The target is a DUF4280 domain-containing protein from Paenibacillus.

Target sequence: MSSIGAIISLISAGLFAEAETYVVRGAELTCSEGTYPTSLNLPRSHGVYIKEKSVMNTTDCVVEKNIGLFGFCKKTGTVCQPELCGIWSKGKKDLLIDEHPALVDSANLTCVLGGIISIAKNGGQE

Starting minibinder: GHSDYKVKLKLKKKKPPKDGEEANPDEDDEFNVTIILKSRALARRVVAEAERENPGYEVEWTIEEIPAQ

Every structure and every change in binding described here is computed, not measured.

## Design 1: L11W+N32H

Does L11W+N32H make the starting design, our first parent, a weaker binder?

Prediction: Yes, weaker. Leu11, on the binder's first strand, rests against target Ala6 and Ile8, while tryptophan finds no lasting contact, perhaps because it is too bulky. On the second strand, His32 keeps asparagine's backbone hydrogen bond to target Asp98, so suspicion falls mainly on the tryptophan.

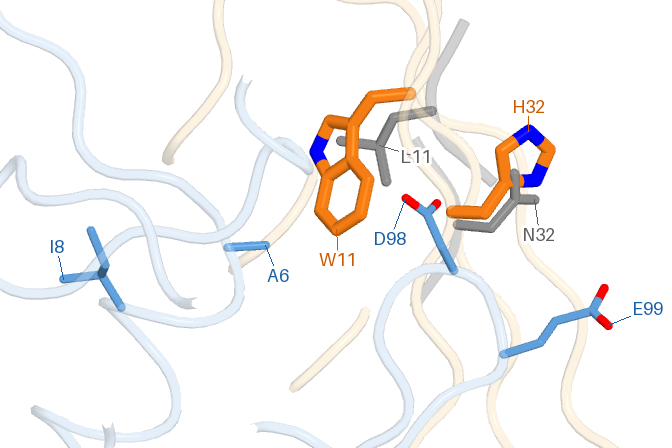
L11W+N32H near target Ala6, Ile8 and Asp98, with old side chains gray, new ones orange and target residues blue. Dashes in these pictures mark polar contacts in a single prediction; the discussion ignores those that don't recur across predictions.

## Design 2: I36V+L37M

Would I36V+L37M be preferred over the parent?

Prediction: No, the parent binds better. On the binder's second strand, Val36 preserves isoleucine's backbone bond and packing with target Asp94. Methionine at 37 trades leucine's contact with target Leu15 for one with Phe16. The flexible chain may fit less snugly, though either replacement could be responsible.

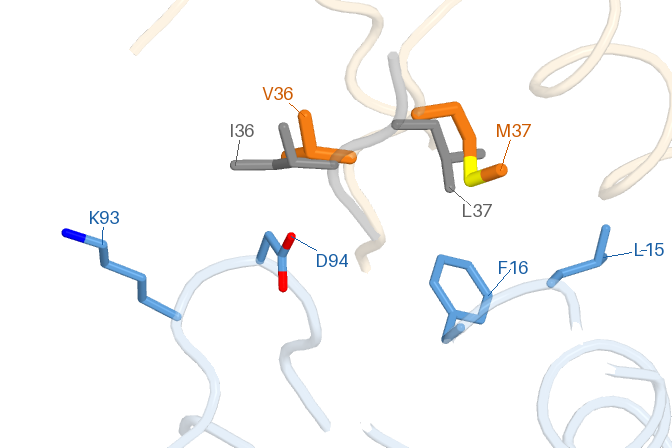
I36V+L37M beside target Leu15, Phe16 and Asp94.

## Design 3: I36N

Is I36N a replacement we would regret ordering?

Prediction: Probably; binding gets worse. The binder moves, and the backbone of residue 36 pairs with target Leu96 instead of Asp94. Binder Thr34 slides from target Leu96 to Asp98, displacing binder Asn32. Isoleucine favors strands and may help hold the original alignment. A new salt bridge from binder Lys6 to target Glu99 does not compensate.

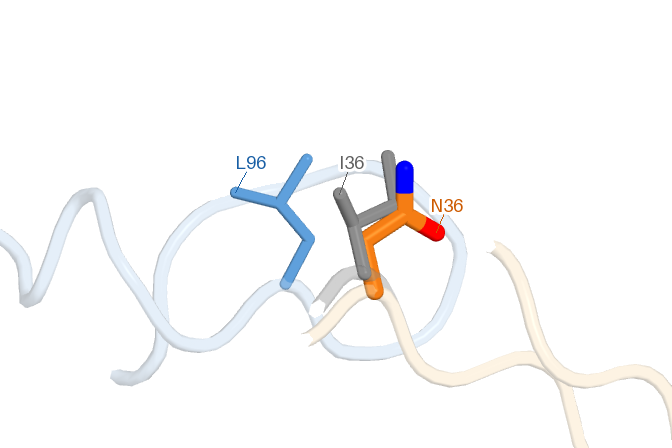
I36N at target Leu96, with the old binder overlaid on the new pose.

## Design 4: A50L+E53Q

Does A50L+E53Q strengthen the binder's hold?

Prediction: No, binding gets far weaker. Neither Ala50 nor Glu53, both on the binder's helix, has a steady target contact in the parent, and the variant cannot be placed reliably. The contacts do not explain this loss.

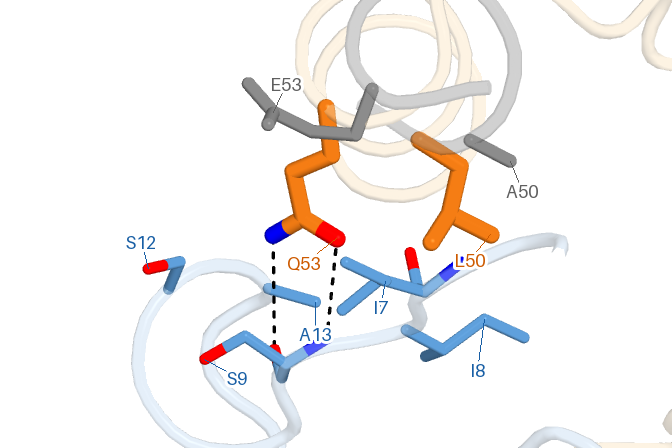
A50L+E53Q near target Ile7, Ile8 and Ser12.

## Design 5: L9I+A50L

How does binding shift, if at all, with L9I+A50L?

Prediction: It shifts downward. Leu50 and Val46 on the binder's helix now reach target Leu10, but binder Ile35 leaves target Leu95. First-strand residue 9 also loses its faint touch on target Ile8. Added helix bulk may come at the expense of strand packing, though neither replacement is tested alone.

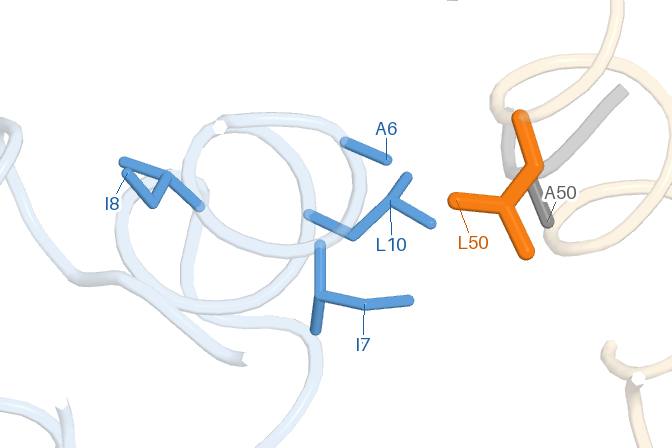
A50L near target Ile8 and Leu10.

## Design 6: I35T+R45F

Does I35T+R45F make this a weaker binder?

Prediction: Yes, far weaker. No dependable bound arrangement emerges. In the parent, second-strand Ile35 lies against target Leu95, and Arg45 on the helix grazes target Ala13. A small, polar threonine plausibly suits a leucine partner poorly, but exchanging charged arginine for an aromatic ring could also hurt.

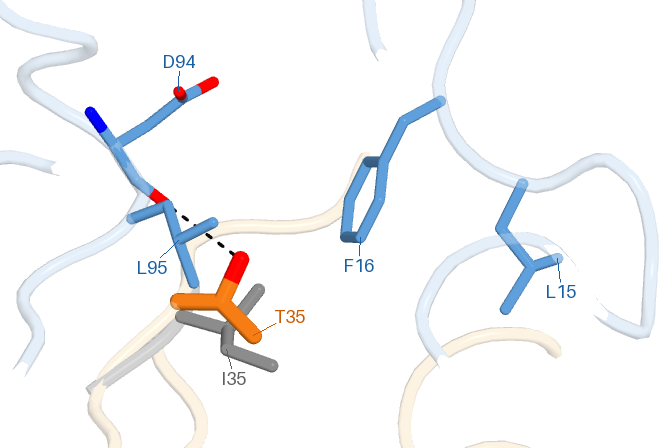
I35T near target Leu15 and Leu95.

## Design 7: D26G+I35F

Would D26G+I35F be preferred over the parent for engaging the target?

Prediction: Yes, it binds far better. Where binder Ile35 meets only target Leu95, phenylalanine reaches Ile8, Leu10 and Leu15 as well, apparently filling a hydrophobic hollow. Gly26, in a binder loop, brushes target Arg44, where aspartate had no steady contact, and binder Glu49 settles against target Ser12. This design becomes the parent.

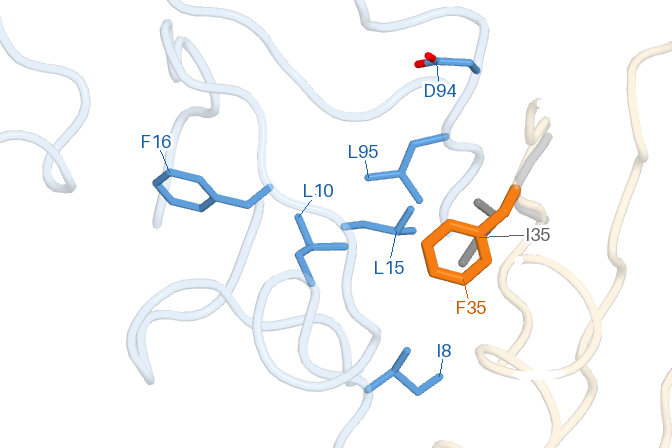
I35F among target Ile8, Leu10, Leu15 and Leu95.

## Design 8: F35N+L42F

Would we regret ordering F35N+L42F?

Prediction: Probably; binding gets much worse. The complex can no longer be modelled with confidence. Asparagine puts a short, polar amide where binder Phe35 meets the target's hydrophobic cluster, a likely mismatch. Leu42 on the binder's helix only skims target Ala13, but enlarging it may contribute.

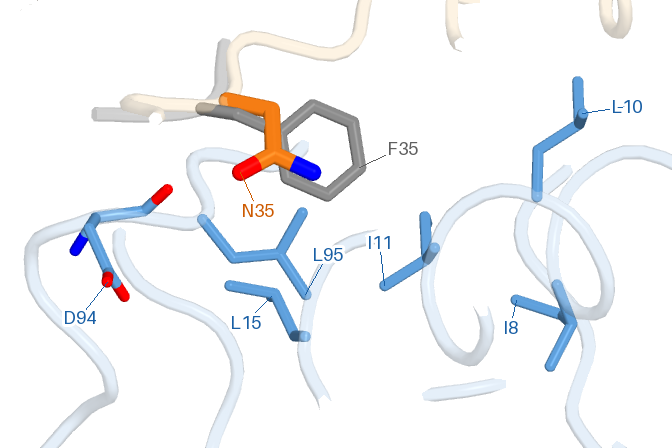
F35N among target Ile8, Leu10, Leu15 and Leu95.

## Design 9: N32L+I36P

Does N32L+I36P tighten the binder's grip?

Prediction: No, binding gets weaker. Proline lacks a backbone amide hydrogen, and binder residue 36 loses its bond to target Asp94, though it touches that residue and Leu15. Next door, Phe35 pulls away from target Ile8, Leu10 and Leu95, suggesting a distorted strand. Binder Leu32 keeps the backbone pairing with target Asp98 and adds contact with Glu99, so proline seems the likelier cause.

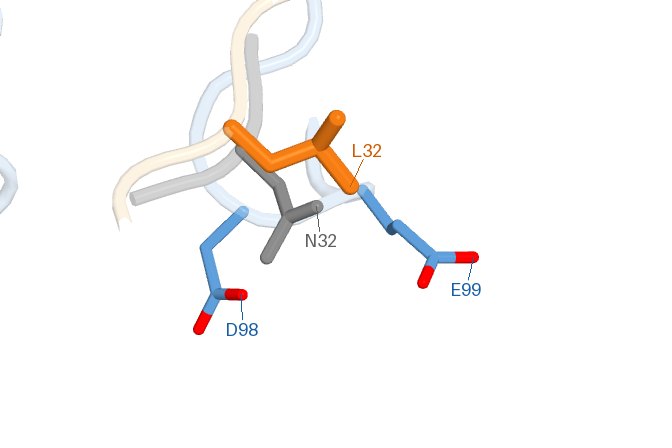
N32L beside target Asp98 and Glu99.

## Design 10: E27D+E49Q

Which way, if any, does binding move with E27D+E49Q?

Prediction: It moves downward. Glu49 on the binder's helix touches and hydrogen-bonds to target Ser12; glutamine does neither. A charged carboxylate may be the better partner for that serine. Loop residue 27, shortened at the same time, gains only a glancing contact with target Arg44, and its share is unknown.

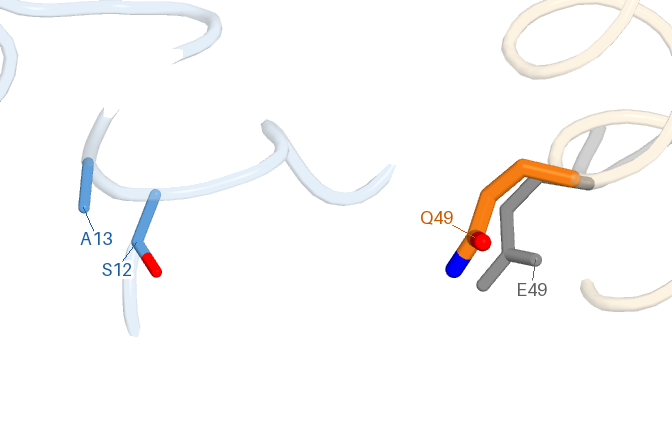
E49Q beside target Ser12 and Ala13.

## Design 11: I36V+L37F

Does I36V+L37F weaken binding to the target?

Prediction: Yes, greatly. The variant has no trustworthy placement, so we cannot follow the contacts of binder Ile36 with target Asp94 or binder Leu37 with target Leu15. Valine accompanied a smaller loss in Design 2, hinting that a ring at 37 crowds the interface, although the parents differ.

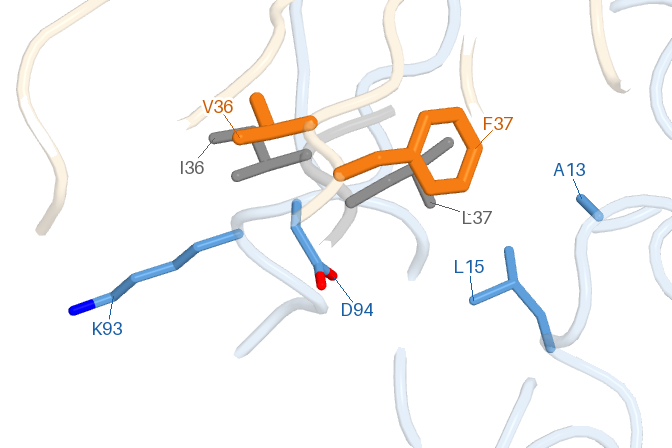
I36V+L37F near target Ala13, Leu15 and Asp94.

## Design 12: F35I

Would we choose F35I over the parent?

Prediction: No, the parent binds far better. Back at binder position 35, isoleucine retains target Leu95 but misses Ile8, Leu10 and Leu15, and binder Leu11 also loses target Ile8. Because the binder keeps Gly26, this reversal isolates phenylalanine and supports it as the main source of the gain in Design 7.

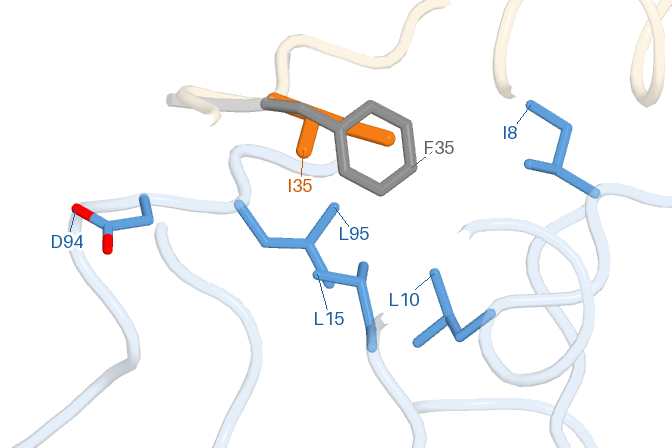
F35I among target Ile8, Leu10, Leu15 and Leu95.

## Design 13: D28P

Is D28P an order we would regret?

Prediction: No, it improves binding. Asp28 in the binder's loop hardly reaches target Arg44, whereas proline nestles against His46 and Gly47. The binder repositions, gaining hydrogen bonds from its Gly26 and Glu27 backbones to target Ser45 and Arg44, while giving up some contact with target Gly5 and Ala6. Proline's rigidity may steady a suitable loop shape. This design becomes the parent.

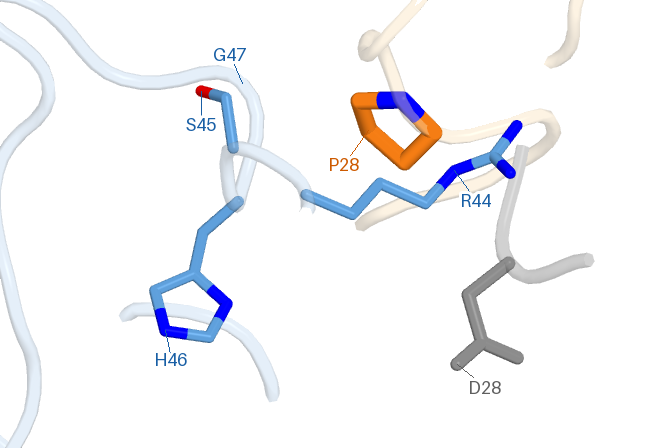
D28P along target Arg44 to Gly47, with the old binder overlaid on the new pose.

## Design 14: F31V

Does F31V strengthen how the binder holds on?

Prediction: No, binding stays roughly where it was. Phe31, on the binder's second strand, touches target Ala6, Ile8, His46 and Gly47; valine keeps only Gly47. The pose adjusts and binder Pro28 picks up target Ser45, but the contacts do not fully explain why losing the ring costs so little. The parent stays.

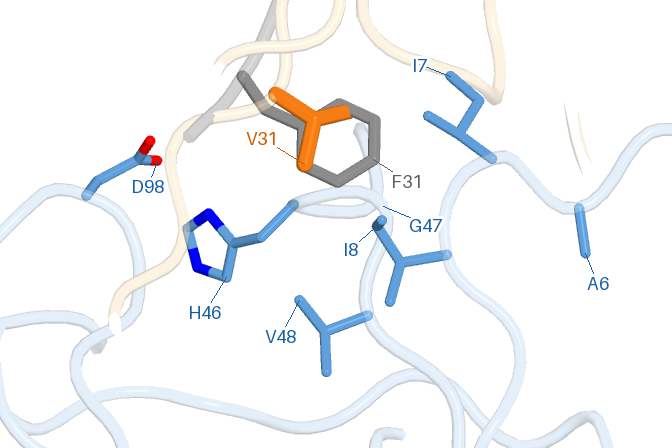
F31V near target Ala6, Ile8, His46 and Gly47.

## Design 15: A23D+F31V

Can we say how binding shifts with A23D+F31V?

Prediction: It doesn't shift appreciably. Aspartate removes the binder loop's slight contact between its residue 23 and target Ser3. Binder Val31 again covers less than phenylalanine, this time meeting target Ile7 and Gly47. A side chain with many neighbors, it seems, need not be essential. Neither replacement is kept.

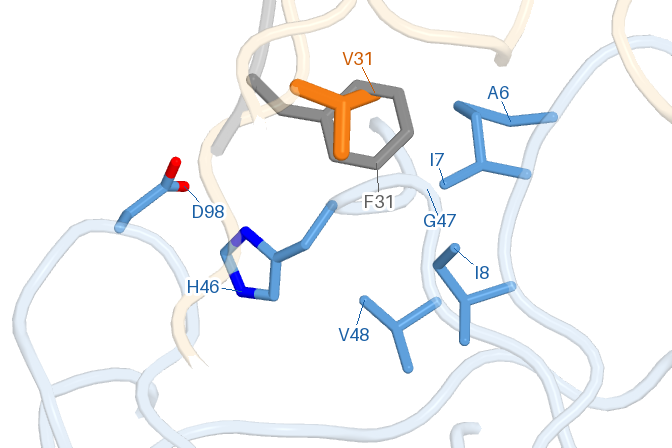
F31V near target Ile7 and Gly47.

## Design 16: V33L

Does V33L leave us with a weaker binder?

Prediction: Yes, weaker. Second-strand Val33 touches target Val48, and leucine adds target Ile8 and Ile97, yet binder Glu49 loses its packing against target Ser12. The longer side chain may nudge the helix away, or suit a strand less well than valine. Extra contacts do not guarantee a better fit.

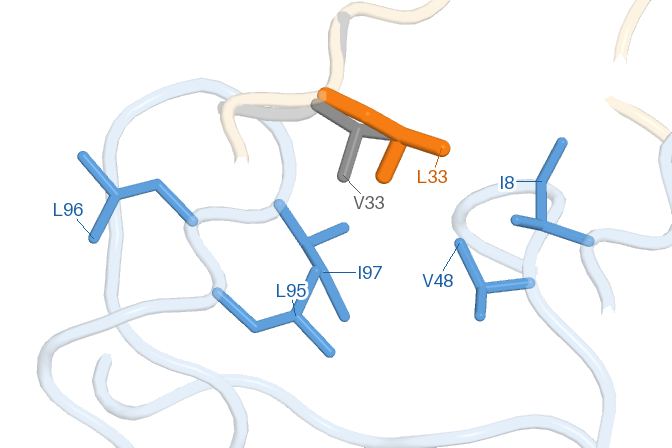
V33L among target Ile8, Val48 and Ile97.

## Design 17: N32H+T34M

Would N32H+T34M be preferred over the parent?

Prediction: No; neither binds clearly better. The binder shifts and its helix loses contact with target Ser12 and Ala13, but both second-strand positions keep their backbone bonds, to target Asp98 and Leu96 respectively. Bonding through the backbone probably explains why these side chains can vary. We keep the parent.

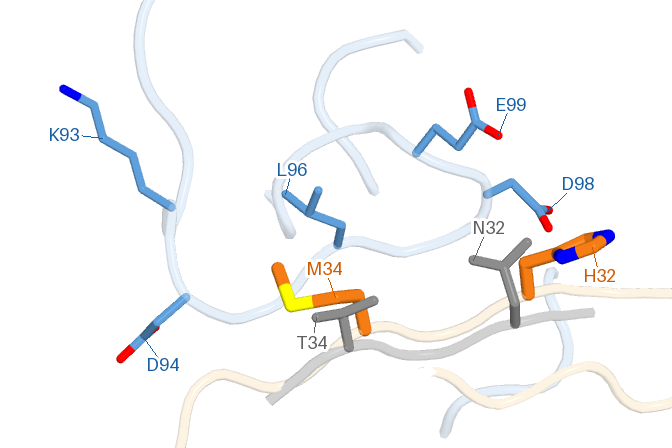
N32H+T34M beside target Leu96 and Asp98.

## What does this target want?

The best design overall is Design 13, which carries D26G+D28P+I35F and is predicted to bind far better than the start.

Final sequence: GHSDYKVKLKLKKKKPPKDGEEANPGEPDEFNVTFILKSRALARRVVAEAERENPGYEVEWTIEEIPAQ

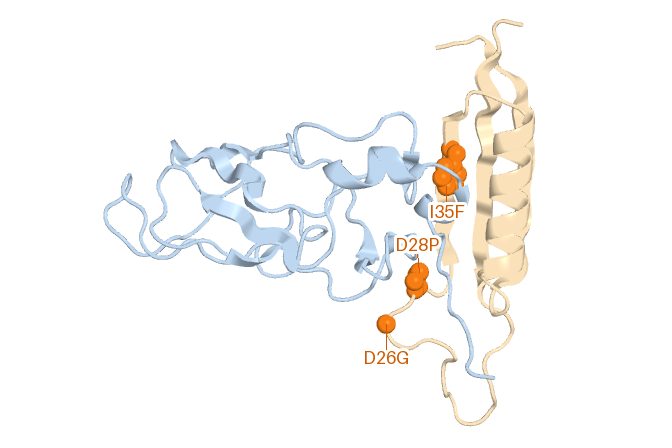
The final complex, with the target pale blue, the binder pale orange and side chains that differ from the start as orange spheres.

The predictions favor a binder strand whose positions 32, 34 and 36 pair through the backbone with target Asp98, Leu96 and Asp94. The clearest side-chain preference is for phenylalanine at binder position 35, facing target Ile8, Leu15 and Leu95, with compact Val33 and aliphatic Ile36 and Leu37 alongside it on the binder.

Around that strand, they favor binder Pro28 against target His46 and Gly47. Paired replacements also suggest keeping binder Leu11 near target Ile8, binder Glu49 near target Ser12, and a small residue at binder position 50. Binder positions 31, 32 and 34 tolerate some change.

For predicted binding, avoid smaller or polar residues at 35, asparagine and probably proline at 36, and extra bulk at 33 and probably at 11 and 37.